Nanobody substitutions at an acidic helical patch of a phosphotransferase

An aspartate protruding from a helix was the most distinctive residue of this site, flanked by leucine and methionine side chains and with another aspartate in a nearby loop. The target was phosphoenolpyruvate--glycerone phosphotransferase from Schleiferilactobacillus, possibly just one domain of it, and the binder was a nanobody. All structures and changes in binding described here came from computation, not measurement.

Target sequence: MAANTQTGMVLVSHVPEIVAGITKLIRQVAPDVALTTAGGTSDGDIGTDATHILQAIDANPATDLMVFYDLGSAKMNLDLVTDMTDKPLHRYDVAFVEGAYTCAALLQAGDSRAEIEKQLAPLKIK

Starting nanobody: QVQLVESGGGLVRTGGSLRLSCAASGSISSFSRMKWYRQAPGLQREWIATIYLGDIPVYASSVEGRFTGSRENEETVYLYLNNLEPEDTAVYYCEVADRETREKYWGQGTQVTVSS

Computed backbone of the complex, before any changes:
Amino acid sequence: MAANTQTGMVLVSHVPEIVAGITKLIRQVAPDVALTTAGGTSDGDIGTDATHILQAIDANPATDLMVFYDLGSAKMNLDLVTDMTDKPLHRYDVAFVEGAYTCAALLQAGDSRAEIEKQLAPLKIK
Amino acid sequence: QVQLVESGGGLVRTGGSLRLSCAASGSISSFSRMKWYRQAPGLQREWIATIYLGDIPVYASSVEGRFTGSRENEETVYLYLNNLEPEDTAVYYCEVADRETREKYWGQGTQVTVSS
């Protein structure tokens, strides 16, 4: 019954409205999951920047973070922030909406990151 | 052994400013980042700022535009608190992480009190 709040989620998208919509969807089934987002740049424009991603990482109360993103162009900023933060970041090349939703539902159910990764494997994309 | 000391807190009127400092000493070779948190009475500790290596600051939305973090050197970080409001009243803590071991160290905190 208790959600896993030691593992958290960060959603990264070039578009603020994309992560806002996914958050609304997720919160219907996962109200207690530690979820933060970086949608768009820190100024609210379309794009990504390392500062906005770091802000989402630092604002997240969890210490172990599962990261989902919509476009591969975010990878450069994610590489940079991985080297900067002291929080473990686990990035997943999975279908964005399906992967984030699955992860959130399983965290809400109390599953470990390792258990969740097994469930994410069929959602992998190239 | 790392010792971490916050200072610079005090009593200030609404609209006032303070400069907090956080100094690390001891056998830490270098810190990778310095974070600021605060805890108001009856509330959970709140992250407010991180100063990353390379002097890259990030801020919580609640303080962005009013607080500015800067690094003095590898062992000392400042947090400038501007346009203070009574809601900023809290004990302010810094946290550092050793660059190599990733061990985290906390200070004992410095009280900031903002009066109307």
């Amino acid at each position: 019954m208790a959600a896993n709040t030691q593992t958290g989620m960060v959603l990264v998208s070039h578009v603020p409205e994309i992560v806002a919509g996914i958050t609304k969807l997720i919160r219907q089934v996962a109200p207690d999951v530690a979820l933060t987002t970086a949608g768009g740049t820190s100024d609210g424009d379309i794009g990504t920047d390392a500062t906005h991603i770091l802000q989402a990482i630092d604002a997240n109360p969890a210490t172990d973070l599962m990261v989902f993103y919509d476009l591969g162009s975010a990878k450069m900023n994610l590489d940079l922030v991985t080297d900067m933060t002291d929080k473990p970041l686990h990035r997943y090349d999975v279908a964005f909406v399906e992967g984030a939703y699955t992860c959130a539902a399983l965290l809400q159910a109390g599953d470990s990151r390792a258990e969740i990764e097994k469930q994410l494997a069929p959602l992998k994309i190239k | 052994q790392v010792q971490l000391v916050e200072s610079g807190g005090g009593l200030v009127r609404t609209g006032g400013s303070l400069r907090l400092s956080c100094a690390a000493s001891g056998s830490i070779s270098s810190f990778s980042r310095m974070k600021w948190y605060r805890q108001a009475p009856g509330l959970q500790r709140e992250w407010i700022a991180t100063i990353y290596l390379g002097d890259i600051p990030v801020y919580a939305s609640s303080v962005e535009g009013r607080f500015t973090g800067s690094r003095e050197n590898e062992e000392t970080v400042y947090l400038y608190l501007n346009n203070l409001e009574p809601e900023d009243t809290a004990v302010y803590y810094c946290e550092v992480a050793d660059r190599e071991t990733r061990e985290k160290y906390w200070g004992q905190g410095t009280q900031v009190t903002v009066s109307s």

Numbering runs sequentially along each chain, not by an antibody scheme. In the starting model, the binder's Lys35, Thr50 and Tyr52 converged on the target's helical Asp58, while framework Trp47 lay against the target's Gln55, Asp58 and Ala59. Each variant was compared with the parent sequence, meaning the best design up to that point. All substitutions were in the binder.

The first variant was p.Tyr52Val, in CDR2. Tyr52 packed against the target's Leu54, Asp58 and Met84 and hydrogen-bonded to Asp58. The substitution was predicted to destabilize the complex greatly, and no reliable binding pose emerged. Valine is short and has no hydroxyl, so it probably could neither cover the hydrophobic residues nor serve the carboxylate.

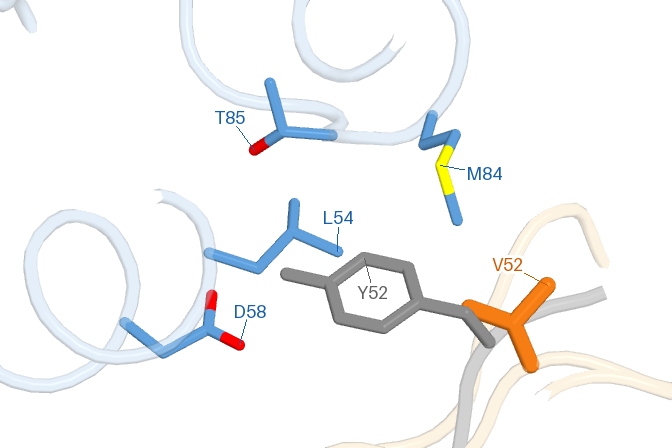
p.Tyr52Val laid onto the parent pose near target Leu54, Asp58, Met84 and Thr85, with the old side chain gray, the new one orange and target residues blue. In every panel, a dashed line is a polar contact in that particular model; a bond that most other predictions lack is treated as absent in the text.

Also in CDR2, p.Thr50Met replaced a threonine that hydrogen-bonded to the target's Asp58. A large loss of affinity was expected, and the model could not place the binder with confidence. Methionine cannot supply that bond, and its longer side chain may have crowded the groups around the aspartate.

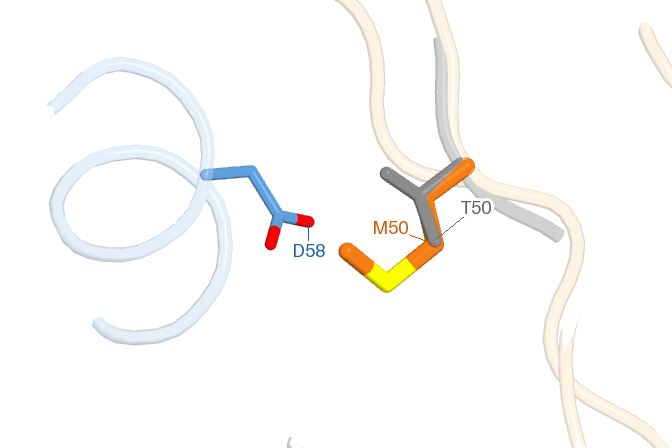
p.Thr50Met laid onto the parent pose beside target Asp58.

In CDR3, p.Arg102Glu reversed the charge of a residue that hydrogen-bonded to the backbone of the target's Asp86. This was predicted to destabilize the complex severely, leaving no dependable pose. A carboxylate so close to Asp86 would plausibly be repelled where arginine had been attracted.

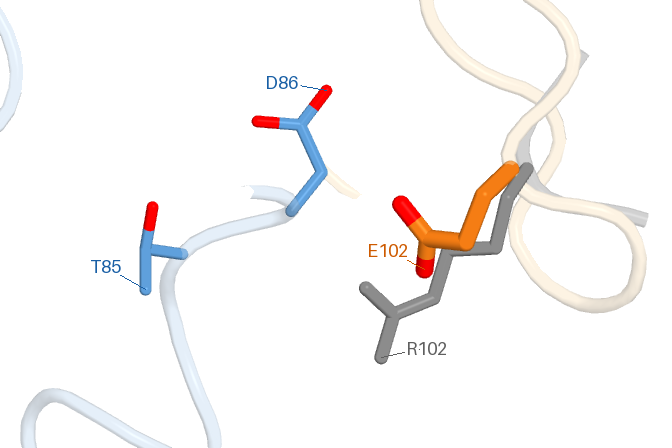
p.Arg102Glu laid onto the parent pose near target Thr85 and Asp86.

With p.Tyr52Leu, a larger aliphatic residue than valine replaced the tyrosine that touched the target's Leu54, Asp58 and Met84. Affinity was expected to fall sharply, again without a credible pose. Hydrophobicity alone apparently did not suffice, although these variants could not separate the value of the ring from that of its hydroxyl.

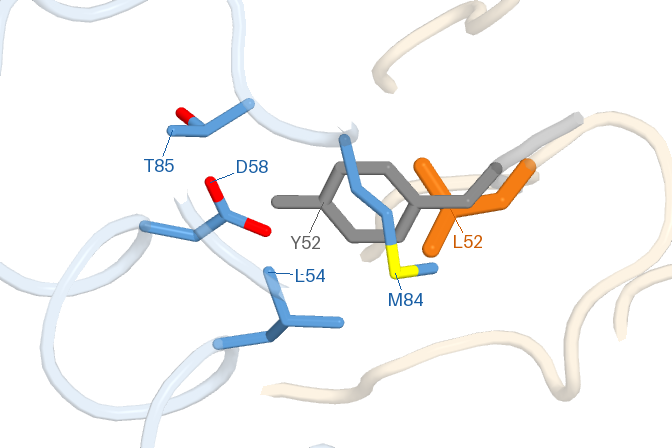
p.Tyr52Leu overlaid on the parent pose with target Leu54, Asp58, Met84 and Thr85.

The substitution p.Tyr59Asp altered a CDR2 residue whose backbone hydrogen-bonded to the target's Gln55. The prediction was a strongly destabilized complex with no trustworthy pose. Aspartate can offer the same backbone bond, so the contacts did not explain this. Added negative charge facing an acidic site, or a disturbance of the binder's local structure, may have been responsible.

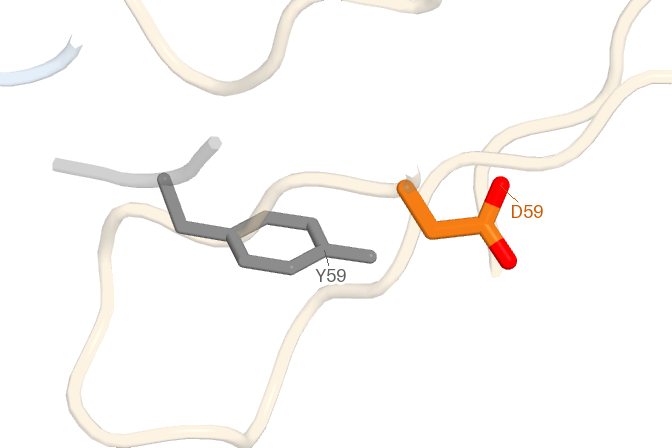
p.Tyr59Asp laid onto the parent pose, with no target residue near enough to draw.

In CDR1, p.Arg33His replaced an arginine that formed a salt bridge with the target's Asp86, packed against Thr85 and hydrogen-bonded to the Met84 backbone. Predicted affinity was essentially unchanged. Histidine merely rested against Asp86, suggesting that the arginine's contacts mattered less than their appearance implied.

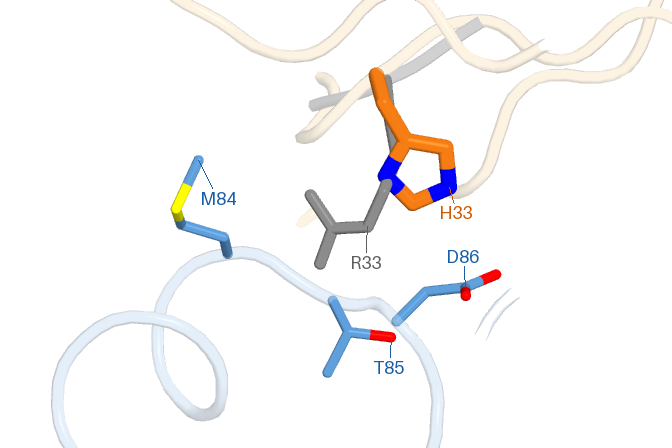
p.Arg33His with target Met84, Thr85 and Asp86.

Next came p.Asp55Gly, at a CDR2 position with no persistent target contact. It was expected to enhance affinity and became the parent sequence. Glycine made no steady contact either, so any cause was presumably indirect. Removing a negative charge may have eased the approach to the acidic patch, or glycine may have suited the turn of the loop.

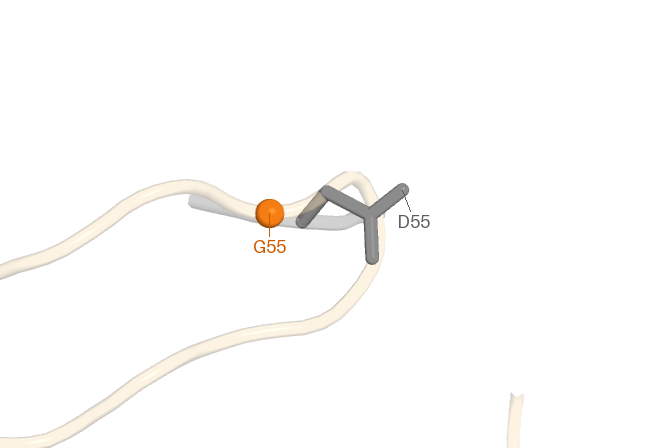
p.Asp55Gly, with no target residue close enough to show.

On this parent, p.Arg102Leu replaced an arginine that now only grazed the target's Asp86. The variant was predicted to reduce affinity, though leucine grazed the same residue. Together with the glutamate result, this suggested that positive charge here helped even without a firm contact.

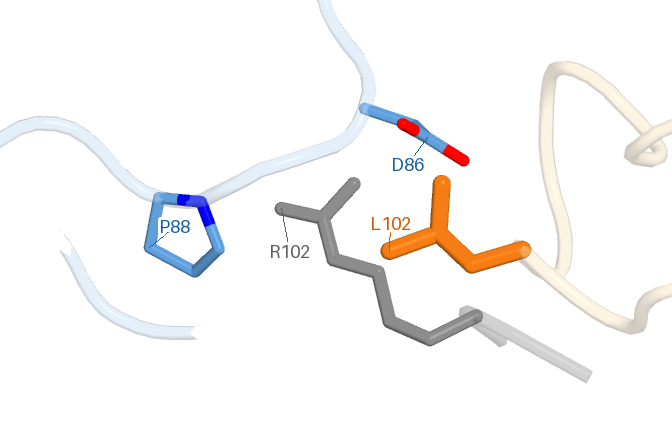
p.Arg102Leu near target Asp86 and Pro88.

The CDR2 substitution p.Pro57Lys removed a proline in marginal contact with the target's Thr51. It was predicted to stabilize the complex and was carried forward alongside p.Asp55Gly. Lysine itself hardly reached Thr51, but its neighbors gained packing: binder Ile56 against target Leu54, and binder Val58 against target Asp58. Releasing proline's backbone constraint may have let this stretch settle closer to the helix.

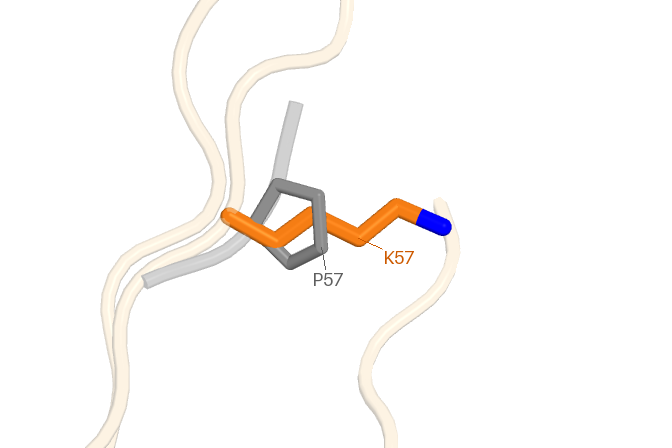
p.Pro57Lys, with no target residue within drawing range.

In CDR3, p.Ala97Leu enlarged a residue that just brushed the target's Asp86. No real change in affinity was expected, and the parent was retained. Leucine packed against Asp86, while binder Val58 lost its packing on target Asp58. A hydrocarbon side chain probably had little to gain beside a carboxylate.

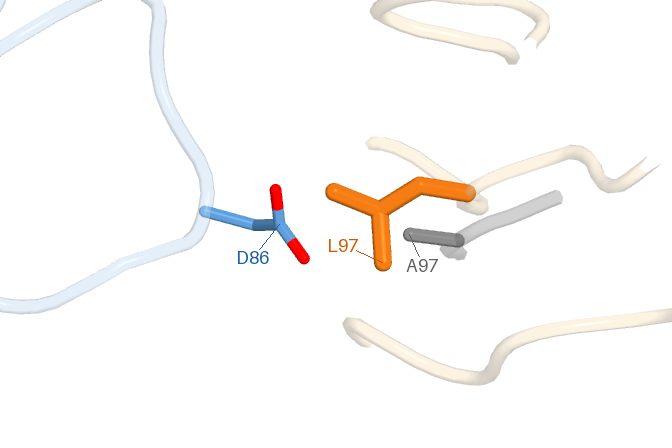
p.Ala97Leu beside target Asp86.

The variant p.Tyr59Ser revisited the residue whose backbone bonded to the target's Gln55. The complex was predicted to be about as stable as before. Serine preserved that bond, binder Arg102 gained packing on target Asp86, and binder Val58 lost it on target Asp58. The ring thus seemed dispensable, pointing to something specific to aspartate in the earlier result, although the parent had changed in between.

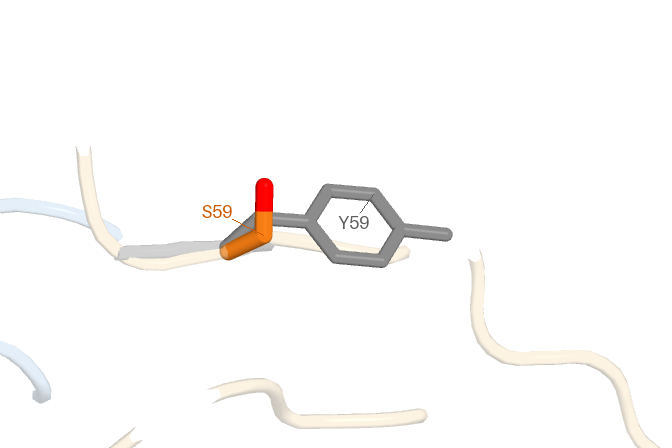
p.Tyr59Ser, with no target residue near enough to include.

With p.Ser30Arg, a positive charge entered CDR1 where serine had no lasting target contact. Expected affinity stayed level. Arginine found no steady partner either, so extra positive charge apparently did not help just anywhere.

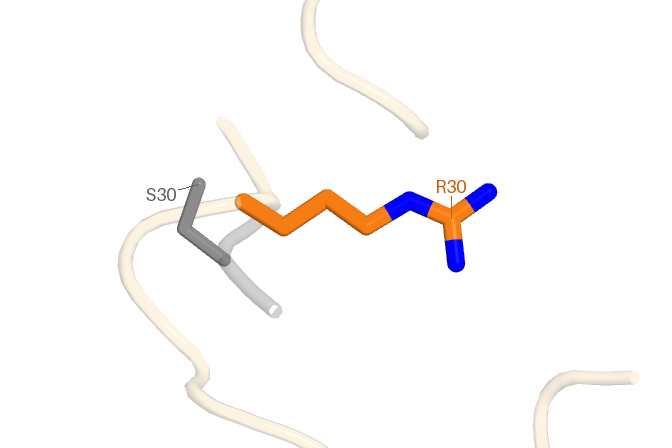
p.Ser30Arg, with no target residue close enough to draw.

The substitution p.Arg33Tyr removed the arginine whose contact in this parent was a salt bridge to the target's Asp86. Its predicted effect on stability was neutral. Tyrosine packed against Asp86, and binder Val58 lost its packing on target Asp58. As with histidine, a ring seemed an adequate replacement for the charge.

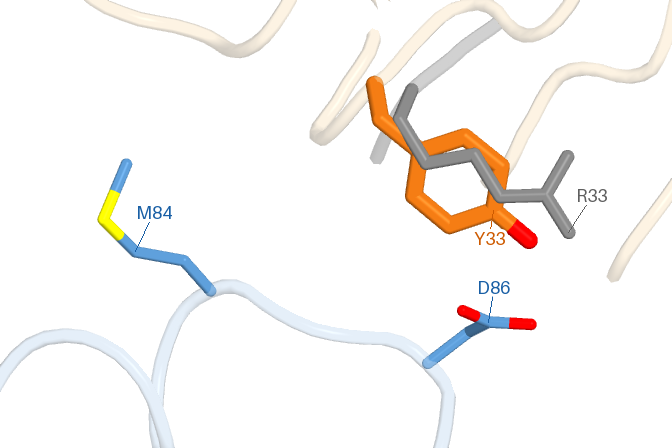
p.Arg33Tyr with target Met84 and Asp86.

Then p.Lys57Glu reversed the charge of the introduced lysine, which scarcely touched the target's Thr51. Affinity was expected to remain much the same, so lysine stayed. Glutamate made the same faint contact, supporting the inference that the earlier gain came from losing proline rather than adding positive charge.

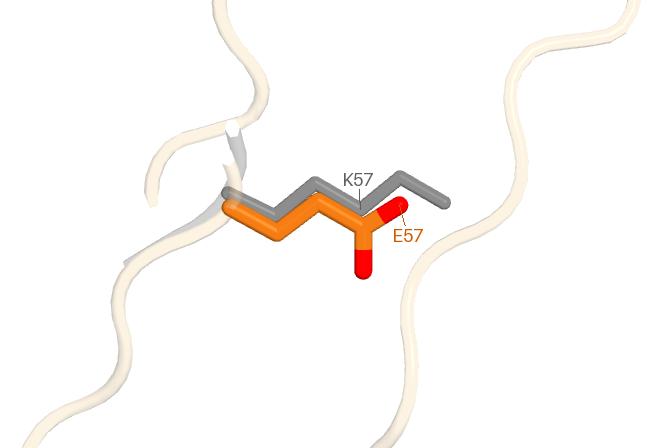
p.Lys57Glu, with no target residue near enough to show.

The variant p.Thr50Asn put another polar residue in place of the threonine bonded to the target's Asp58. It was predicted to destabilize the complex substantially. Asparagine still hydrogen-bonded to Asp58 and also packed against it, but binder Lys35 lost its salt bridge to that aspartate, and binder Val58 lost its packing on target Thr51. Like methionine, the larger side chain probably disturbed a tight arrangement, and keeping the hydrogen bond was not enough.

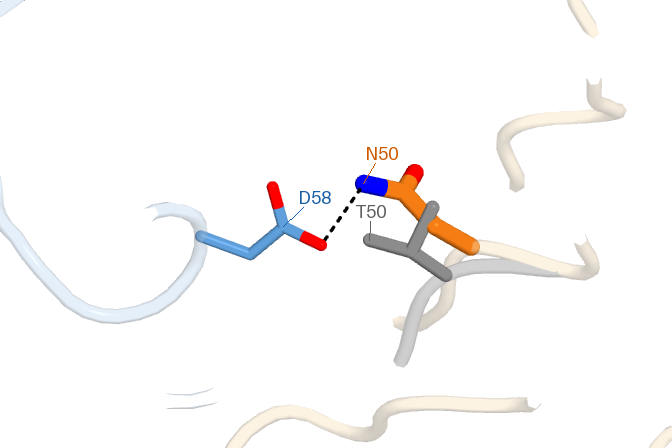
p.Thr50Asn beside target Asp58.

The best design overall was p.Asp55Gly + p.Pro57Lys. It had a confidently modelled interface and was expected to enhance affinity greatly relative to the start.

Final nanobody: QVQLVESGGGLVRTGGSLRLSCAASGSISSFSRMKWYRQAPGLQREWIATIYLGGIKVYASSVEGRFTGSRENEETVYLYLNNLEPEDTAVYYCEVADRETREKYWGQGTQVTVSS

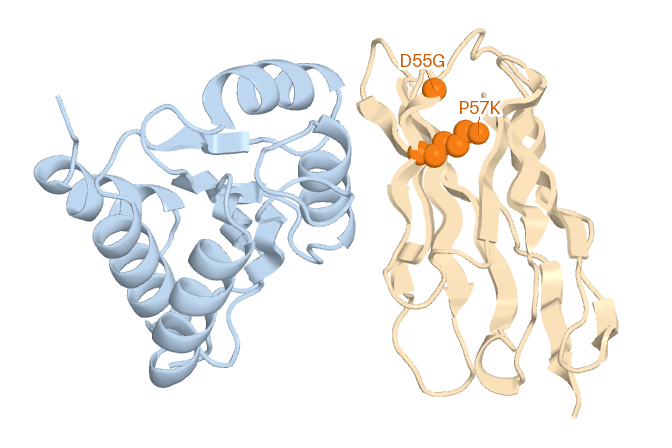
The final complex, target pale blue and binder pale orange, with side chains that differ from the start as orange spheres.

The predictions favored a binder built around the target's Asp58, with a compact hydroxyl side chain at Thr50, a ring and hydroxyl at Tyr52, and a salt bridge from Lys35. Hydrophobic residues covered the surroundings: Trp47 on target Asp58 and Ala59, Tyr52 and Ile56 on target Leu54 and Met84, and Val58 along the helix from target Thr51 to Asp58. Target Gln55 took a backbone bond from binder position 59, where tyrosine or serine served. Target Asp86 formed salt bridges with binder Arg33, Lys35 and Lys104. Arg33 was replaceable by histidine or tyrosine, whereas position 102 favored arginine. Trp47, Lys35, Ile56, Val58 and Lys104 were never substituted, so their roles rested on modelled contacts alone.

In the binder, the predictions also favored glycine over aspartate at 55 and a residue other than proline at 57. They disfavored larger side chains at 50, aliphatic ones at 52, aspartate at 59 and loss of the positive charge at 102.